The target is the OmpA-like domain-containing protein from Epilithonimonas hispanica.

Target sequence: MEETTCGKPINLKNIHYDLDKYFIREDAKAELNKMVQFMKDNPNVKVELSSHTDSRASDDYNKILSQNRANAAVDYLVSKGIDKARLKPVGYGETQLLNKCSNDVNCNEQQHQINRRTEMKVICP

Starting nanobody, numbered sequentially along the chain: QVQLVESGGGSVQAGGSLRLSCAASGSISSFYTMGWYRQAPGKQRELVAAINRGGLEIYADFVKGRFTISRDNAKNTVYLQMNSLKPEDTAVYYCKADRLLGSYSSRLETYWGQGTQVTVSS

Computed backbone of the complex, before any changes:
Amino acid sequence: MEETTCGKPINLKNIHYDLDKYFIREDAKAELNKMVQFMKDNPNVKVELSSHTDSRASDDYNKILSQNRANAAVDYLVSKGIDKARLKPVGYGETQLLNKCSNDVNCNEQQHQINRRTEMKVICP
Amino acid sequence: QVQLVESGGGSVQAGGSLRLSCAASGSISSFYTMGWYRQAPGKQRELVAAINRGGLEIYADFVKGRFTISRDNAKNTVYLQMNSLKPEDTAVYYCKADRLLGSYSSRLETYWGQGTQVTVSS
């Protein structure tokens, strides 16, 4: 787990969903298990776990999809013993793009993939 | 031009069921997403359910397992099965379809139906 600073998002690399699904894959569990250990080692930490999409669907569709993905990740952490009160699942849809690939902008698949991500952020007290 | 025609609305007592249909004048496989929205008097139009080209279904939280969206490509029709209806489900229901323009584009071409009234009495 990289060194964490409250309020600073950390991209959780290697979290992949099956095409257009929100169930946690086996290969994504390794990254989430590191987060479990981090939170067990730091029992007073609360985190926001967020999911983001690219811009290739409507805002409201992407908001719901991303929320479902965040909820699934939180459910996994809870299944590993993390108190649900310490976790805030948030779907941001396409509202926090890391590049200029918004609606109506032509971008390639690699540019869109940058935006398809899951982040962890320690909530500042 | 693509036209979307809703049917299946009507009046039902609480606890009842209705099945909405949305027939498209063209192939529905060309749309990235299709879905249902509703608008009650004095409220904003809100997403109820959607289905994408790959078959993934999404539902708003207020649905709570009562509604099921599906599609039939052969009939160019999308359905909303509504069970366990409540008076707060009373609204005009609109079919929506979004087409993604081009293979790299995030630009959507959106089509709406005219709406079908659903009324749930207590």
């Amino acid at each position: 787990m990289e060194e964490t600073t409250c309020g600073k998002p950390i991209n959780l690399k290697n979290i992949h969903y099956d095409l257009d699904k929100y169930f946690i894959r086996e290969d994504a569990k390794a990254e989430l298990n590191k987060m479990v250990q981090f939170m067990k080692d730091n029992p007073n930490v609360k985190v926001e776990l967020s999911s983001h999409t690219d811009s290739r669907a409507s805002d409201d569709y992407n908001k719901i999809l991303s929320q479902n993905r965040a909820n699934a990740a939180v459910d996994y952490l809870v299944s590993k013993g993390i108190d649900k009160a310490r976790l805030k699942p948030v779907g941001y849809g396409e509202t926090q793009l890391l590049n200029k690939c918004s609606n109506d902008v032509n971008c390639n698949e690699q540019q869109h993939q940058i935006n398809r991500r899951t982040e962890m952020k320690v909530i500042c007290p | 031009q693509v036209q979307l025609v809703e049917s299946g609305g009507g009046s039902v007592q609480a606890g009842g069921s209705l099945r909405l249909s949305c027939a498209a004048s063209g192939s529905i496989s060309s749309f990235y997403t299709m879905g249902w929205y509703r608008q009650a008097p004095g409220k904003q139009r809100e997403l109820v359910a959607a289905i994408n080209r790959g078959g993934l279904e999404i539902y708003a939280d207020f649905v709570k397992g009562r509604f099921t969206i599906s599609r039939d490509n052969a009939k160019n029709t999308v359905y909303l099965q509504m069970n366990s209806l409540k008076p707060e489900d009373t609204a005009v229901y609109y079919c929506k379809a979004d087409r993604l323009l081009g293979s790299y584009s995030s630009r959507l071409e959106t089509y709406w139906g005219q709406g079908t009234q659903v009324t749930v009495s207590s």

All structures and changes in binding described here are computed by a model that evaluates predicted interfaces; none is measured.

## Variant 1

Leu100Tyr/Arg107Tyr alters two residues in the binder's CDR3 that rest against target Arg56 and Asp104, respectively. The variant ranks worse than the starting design, which remains the current lead. No reliable pose is predicted, so the contacts cannot show which tyrosine is poorly tolerated.

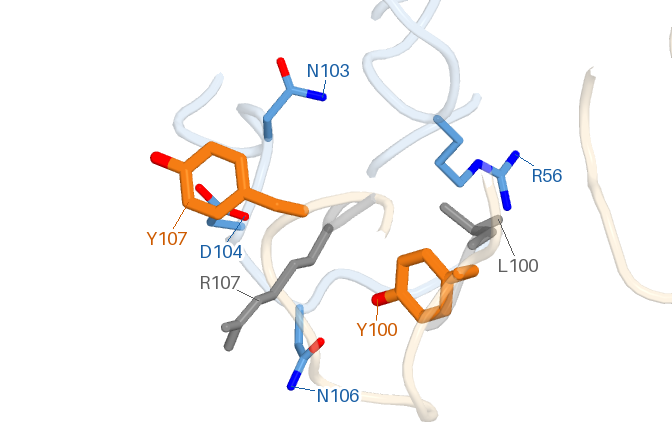
Leu100Tyr/Arg107Tyr is overlaid on the earlier pose near target Arg56 and Asp104, with old side chains gray, new ones orange and target residues blue. The close-ups each come from a single predicted structure, whose polar contacts are dashed; only those that persist from model to model count as bonds in the text.

## Variant 2

Ser106Gln/Arg107Lys also changes CDR3. Binder Ser106 hydrogen-bonds to target Ser55 and to the backbone of Ser102, Asp104 and Val105, while binder Arg107 lies against target Asp104. Computed binding goes down, and the changes are dropped. The binder cannot be placed with confidence, but glutamine may be too long for the niche that serine occupies.

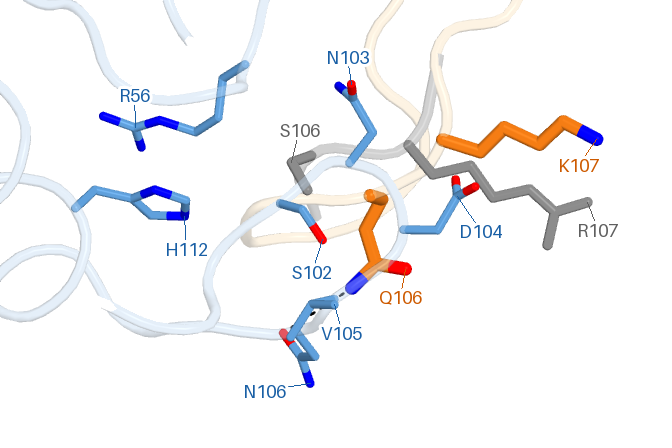
Ser106Gln/Arg107Lys is shown beside the target loop from Ser102 to Asn106.

## Variant 3

Tyr59Phe/Ser105Glu/Ser106Lys replaces the same serine and two peripheral binder residues: Tyr59, which grazes target Ile64, and Ser105, which grazes target Arg56 and Asn106. Predicted affinity decreases, leaving the starting design in place. The pose is again uncertain. A long side chain at binder position 106 is the feature shared with variant 2 and a plausible cause.

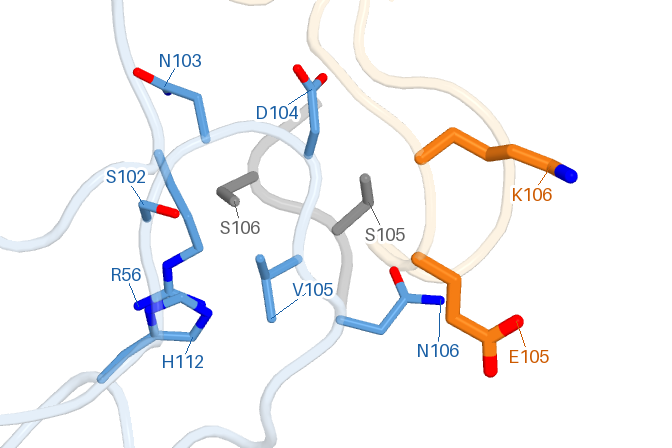
Ser105Glu/Ser106Lys is overlaid on the earlier pose near target Arg56, Asn103 and Asn106.

## Variant 4

Tyr32Arg/Asn52Ser spans CDR1 and CDR2. Binder Tyr32 sits against target Ala57, and binder Asn52 hydrogen-bonds to target Asp20 and Tyr61. Computed binding goes up sharply, and this variant becomes the current lead.

The new Arg32 forms a salt bridge with target Asp20 and a hydrogen bond to the backbone of target Arg56, whereas Ser52 only brushes the asparagine's former partners. Placing a positive charge by the aspartate probably outweighs the lost hydrogen bonds, although the two changes are not tested separately.

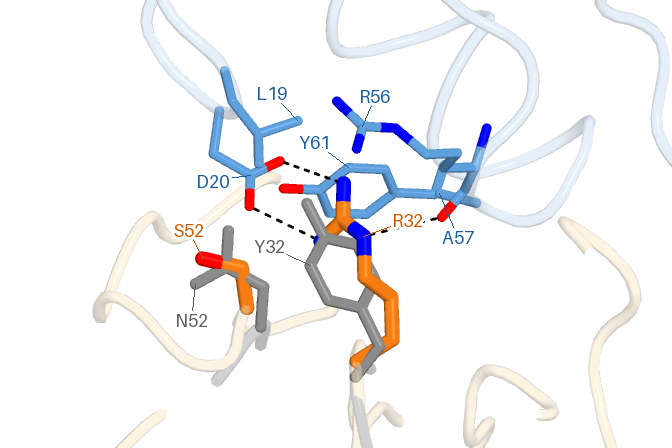
Tyr32Arg/Asn52Ser is shown with target Asp20, Arg56, Ala57 and Tyr61.

## Variant 5

Arg32Lys/Ser52Asp exchanges the arginine paired with target Asp20 and the serine lightly touching target Asp20 and Tyr61. Predicted affinity is essentially unchanged, and the current lead is kept.

Lys32 lies against target Arg56 and Ala57 without the salt bridge, and Asp52 skims target Leu19 and Tyr61. Elsewhere, binder Leu56 and Ile58 gain contacts with target Lys21 and Leu65, and the backbone of binder Glu57 hydrogen-bonds to target Tyr22. These additions may compensate for the missing bridge.

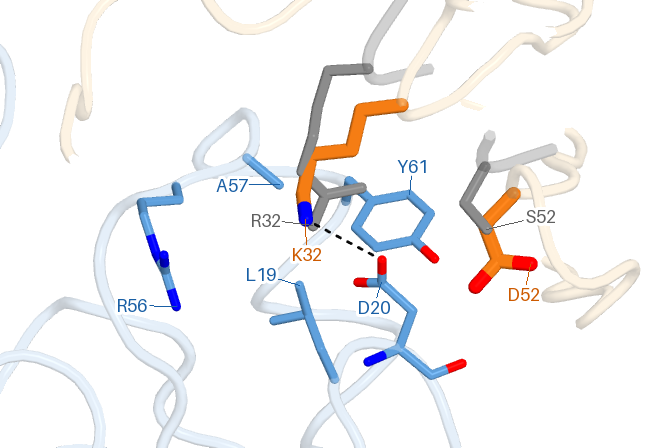
Arg32Lys/Ser52Asp is shown with target Leu19, Asp20, Arg56, Ala57 and Tyr61.

## Variant 6

Ser52Gly/Asp98Lys replaces two binder residues with only marginal contacts, the first to target Asp20 and Tyr61 and the second to target Ser58. The variant ranks far worse and is discarded.

Lys98 now presses against target Ser58, while binder Leu108 loses that contact. Other contacts are gained, including hydrogen bonds from CDR3, so the interface does not readily explain so large a decline. Added flexibility from glycine or the charge reversal could be responsible.

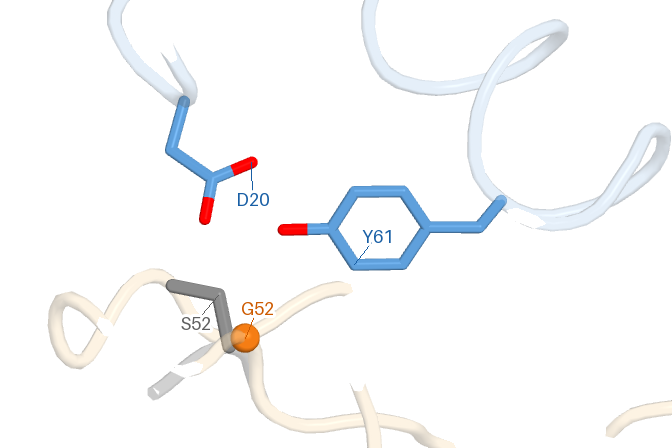
Ser52Gly is shown beside target Asp20 and Tyr61.

## Variant 7

Leu56Gln/Tyr104Arg/Ser106Gly involves CDR2 and CDR3. In the current lead, Leu56 contacts target Asp20 and Tyr22, Tyr104 just reaches target Asn106, and Ser106 touches target Asn103 and hydrogen-bonds to the backbone of target Ser102. Predicted affinity increases, and all three changes are carried forward.

Gln56 keeps the leucine's partners, and binder Ser52 gains a hydrogen bond to target Asp20. Arg104 settles against target Asn106 and Cys107, its backbone hydrogen-bonding to the Cys107 backbone and to target His112. Gly106 makes a main-chain hydrogen bond with target Asn103. Having no side chain, glycine may let CDR3 lie close enough to pair backbone to backbone with this target loop, though its contribution is not isolated.

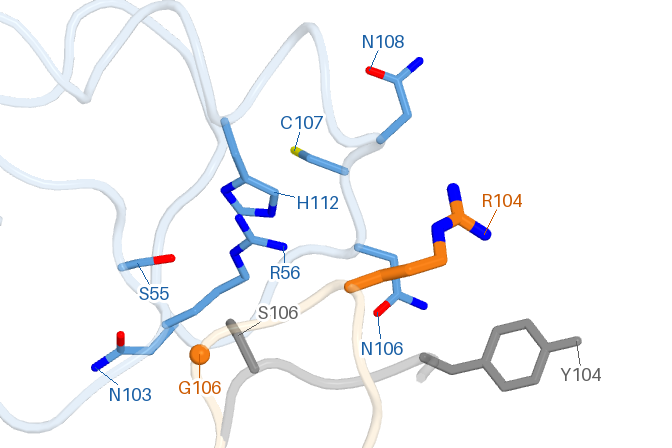
Tyr104Arg/Ser106Gly is shown near target Asn103, Asn106, Cys107 and His112, with the previous binder overlaid on the new pose.

## Variant 8

Ser105Lys/Gly106Glu replaces a serine that skims target Arg56, Asn103, Val105 and Asn106, and the glycine bonded to target Asn103. Computed binding goes down steeply, so the current lead stands.

Lys105 finds no stable partner. Glu106 pairs with the backbone of target Asp104 instead, binder Arg104 loses its bonds to target Cys107 and His112, and binder Ser52 loses its bond to target Asp20. The larger residue at 106 appears to shift CDR3 out of register.

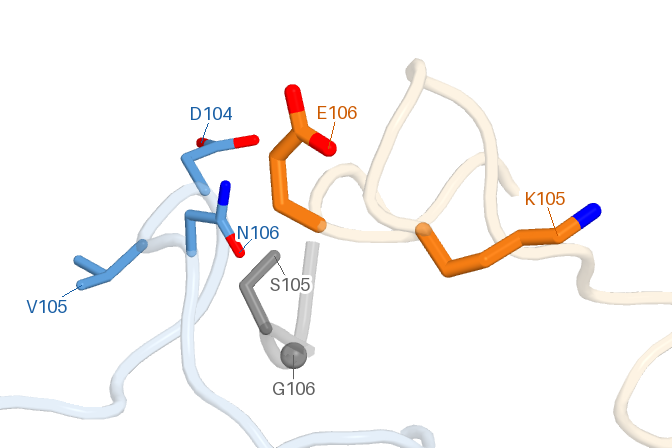
Ser105Lys/Gly106Glu is shown near target Asp104, Val105 and Asn106, with the previous binder overlaid on the new pose.

## Variant 9

Ile58Val/Tyr59Ser/Ser105Gly shrinks three binder residues. Ile58 rests on Tyr61 and Ile64 of a target helix, Tyr59 grazes that same Ile64, and Ser105 loosely borders the target loop. The variant ranks about level with the current lead and is not adopted.

Val58 retains the helix contacts and adds target Leu65, Ser59 stays peripheral, and the Gly105 backbone hydrogen-bonds to target Asn106. This suggests that the side chains removed at 59 and 105 contribute little.

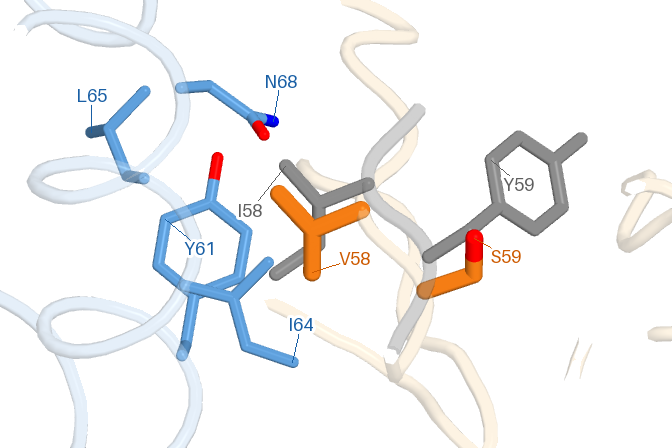
Ile58Val/Tyr59Ser is shown against target Tyr61, Ile64, Leu65 and Asn68.

## Variant 10

Arg32Ala/Gly106Ala puts alanine in place of the arginine that engages target Asp20 and Arg56 and the glycine paired with target Asn103. A large decrease in predicted affinity follows, and neither change is kept. No dependable pose emerges. Alanine cannot form the salt bridge, and a methyl group at binder position 106 may also hinder the loop, but these effects cannot be separated.

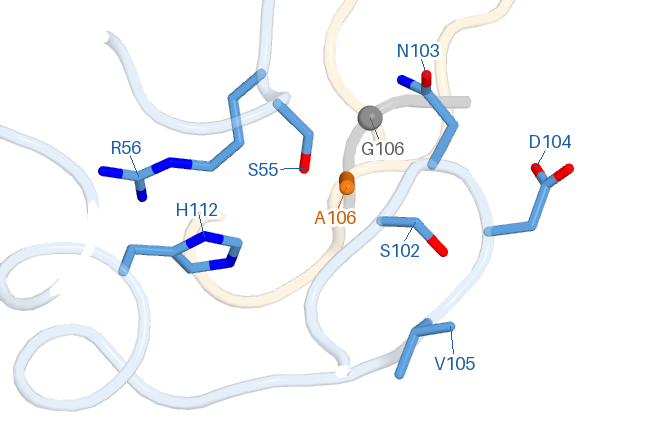
Gly106Ala is shown with target Ser55, Arg56, Asn103 and Asp104.

## Variant 11

Lys96Thr/Arg107Thr removes two positive charges from CDR3. Lys96 scarcely reaches target Ser58, whereas Arg107 forms a salt bridge with target Asp104 and a main-chain bond with target Asn103. The variant ranks worse and is set aside.

Thr96 has no persistent contact, and Thr107 offers target Asp104 only a hydrogen bond. Binder Ser52 and Gln56 also lose interactions with target Asp20. The short, neutral threonine is probably a poor substitute for arginine opposite an aspartate.

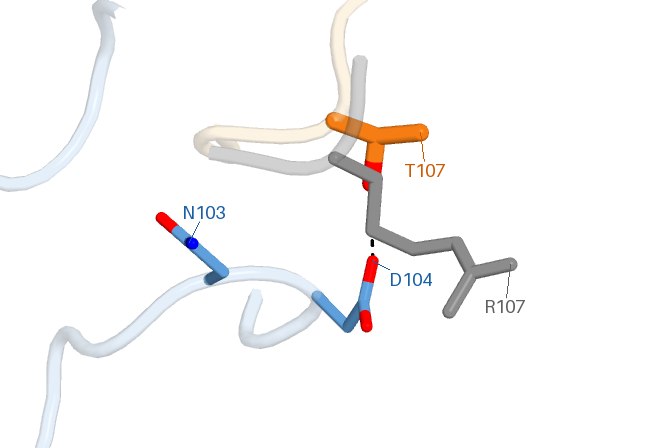
Arg107Thr is shown beside target Asn103 and Asp104.

## Variant 12

Arg104Tyr/Gly106Asn alters two binder residues that bond through their backbones, the first to target Cys107 and His112 and the second to target Asn103. Computed binding goes down, and the current lead is retained.

Tyr104 simply rests on target Asn108. The binder's new Asn106 contacts target Ser55, Arg56 and Asn103 and hydrogen-bonds to the Asp104 backbone, while binder Arg107 loses its main-chain bond to target Asn103. Side-chain contacts seem not to make up for the lost backbone pairing.

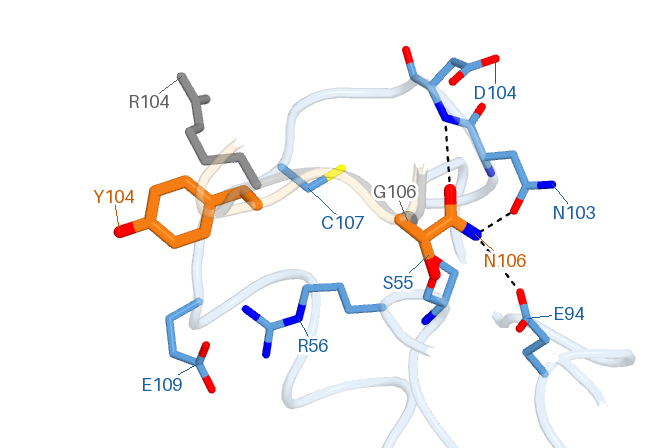
Arg104Tyr/Gly106Asn is shown with target Ser55, Arg56, Asn103, Asp104 and Cys107.

## Variant 13

Ser105Met/Gly106Gln substitutes long, uncharged residues for the serine bordering the target loop and the glycine bonded to target Asn103. Predicted affinity decreases, and the pair is dropped.

Met105 only brushes target Arg56. Gln106 pairs with the backbone of target Asp104, and binder Arg104 and Arg107 lose their backbone hydrogen bonds. The resemblance to variant 8 suggests that bulk at 106 disturbs the register even without a charge.

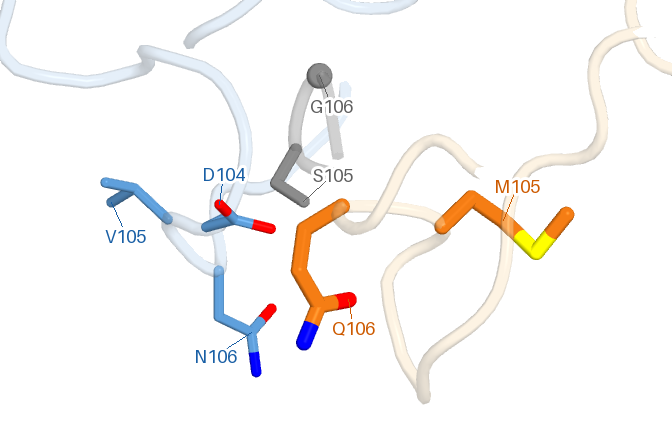
Ser105Met/Gly106Gln is shown near target Asp104, Val105 and Asn106, with the previous binder overlaid on the new pose.

## Variant 14

Gln56Phe/Ile58Leu changes CDR2, where Gln56 contacts target Asp20 and Tyr22 and Ile58 contacts target Tyr61 and Ile64. This variant ranks better and becomes the current lead.

Both new residues keep those partners. Phe56 also reaches target Tyr61 and Leu65, and Leu58 adds target Leu65, although binder Ser52 loses its hydrogen bond to target Asp20. Fuller burial of this hydrophobic surface is the likely benefit. Because Val58 also reaches Leu65 in variant 9 without a gain, the aromatic ring may matter more.

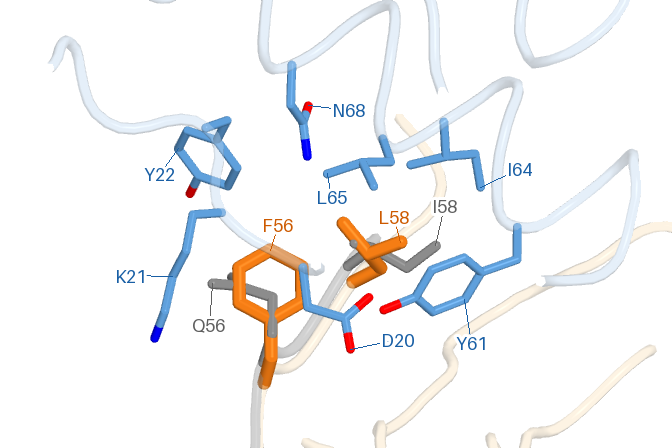
Gln56Phe/Ile58Leu is shown with target Asp20, Tyr22, Tyr61, Ile64 and Leu65.

## Variant 15

Arg104Tyr/Ser105Arg replaces the arginine that lies on target Asn106 and bonds to target Cys107 and His112, along with its loosely engaged neighbor. Computed binding holds steady, and the current lead stays.

Tyr104 preserves the backbone bonds and rests on target Cys107 and Asn108, while Arg105 contacts target Asn106. Binder Ser52 regains its bond to target Asp20. Tolerance of tyrosine here points to Gly106Asn as the likelier liability in variant 12.

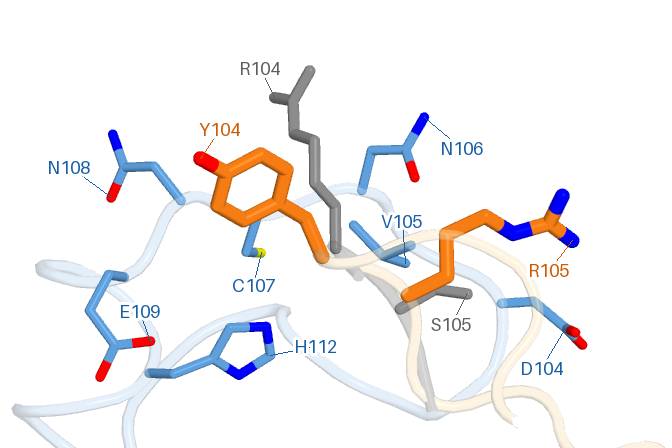
Arg104Tyr/Ser105Arg is shown with target Asn106, Cys107, Asn108 and His112.

## Variant 16

Arg32Gln/Asp98Trp changes the binder arginine bonded to target Asp20 and Arg56 and the aspartate that grazes target Ser58. The variant ranks far worse and is not retained. Its pose is too uncertain to interpret. Loss of the positive charge at 32 is a plausible cause, as in variant 10, but replacing Asp98 also accompanies a large decline in variant 6.

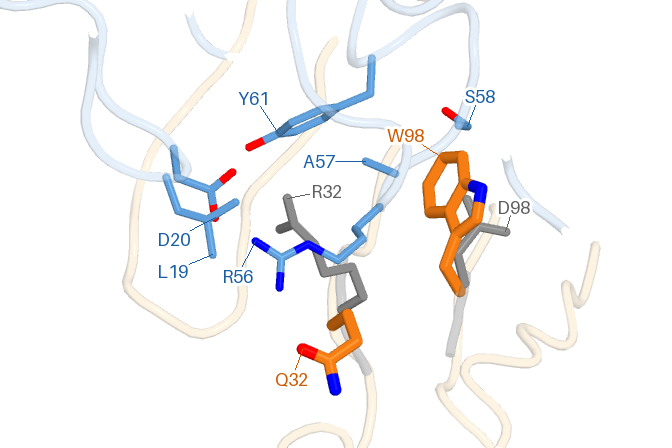
Arg32Gln/Asp98Trp is overlaid on the earlier pose near target Asp20, Arg56 and Ser58.

## Variant 17

Arg104Leu/Ser105Ile introduces aliphatic residues where the binder's backbone bonds to target Cys107 and His112 and where its serine skims the target loop. There is no appreciable change in predicted affinity, and the current lead is kept.

Leu104 maintains the backbone bonds and contacts target Cys107 and Asn108, Ile105 lies against target Asp104 and Val105, and binder Ser52 again bonds to target Asp20. Position 104 appears to act mainly through its backbone.

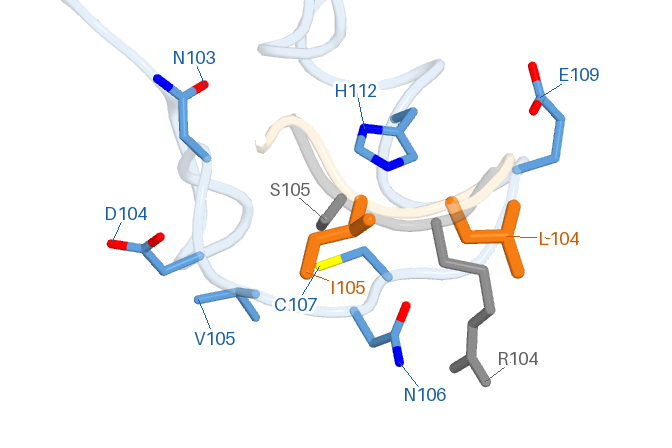
Arg104Leu/Ser105Ile is shown with target Asp104, Val105, Cys107 and His112.

## Final design

The best design is variant 14, which ranks far better than the start and has a confidently predicted interface. It carries Tyr32Arg/Asn52Ser/Leu56Phe/Ile58Leu/Tyr104Arg/Ser106Gly.

Final sequence: QVQLVESGGGSVQAGGSLRLSCAASGSISSFRTMGWYRQAPGKQRELVAAISRGGFELYADFVKGRFTISRDNAKNTVYLQMNSLKPEDTAVYYCKADRLLGSRSGRLETYWGQGTQVTVSS

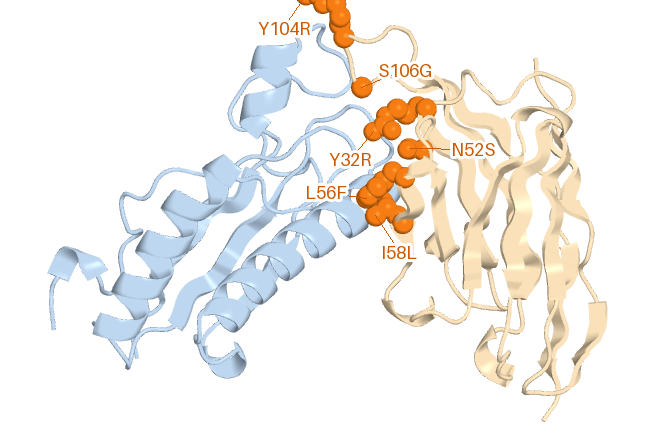
The final complex is shown with the target pale blue, the binder pale orange and side chains that differ from the start as orange spheres.

## What the predictions favor

Because changes always come in groups, preferences at single positions are inferences. The predictions favor positive charge at binder positions 32 and 107, where arginines pair with target Asp20 and Asp104. They also favor an aromatic residue at 56 and an aliphatic one at 58, covering target Tyr22, Tyr61, Ile64 and Leu65. Binder Thr33, Tyr37, Leu47 and Ala50, which are never varied, complete the contact with the target helix, while binder Leu100 and Leu108 cover target Arg56 to Ser58.

In CDR3, the predictions favor backbone pairing with target Asn103 and Cys107, with glycine at binder position 106. Given that glycine, positions 104 and 105 accept quite different side chains. The changes to avoid are those that accompany lower computed binding: bulk at 106, neutral residues at 32 or 107 and, less certainly, replacement of binder Asp98.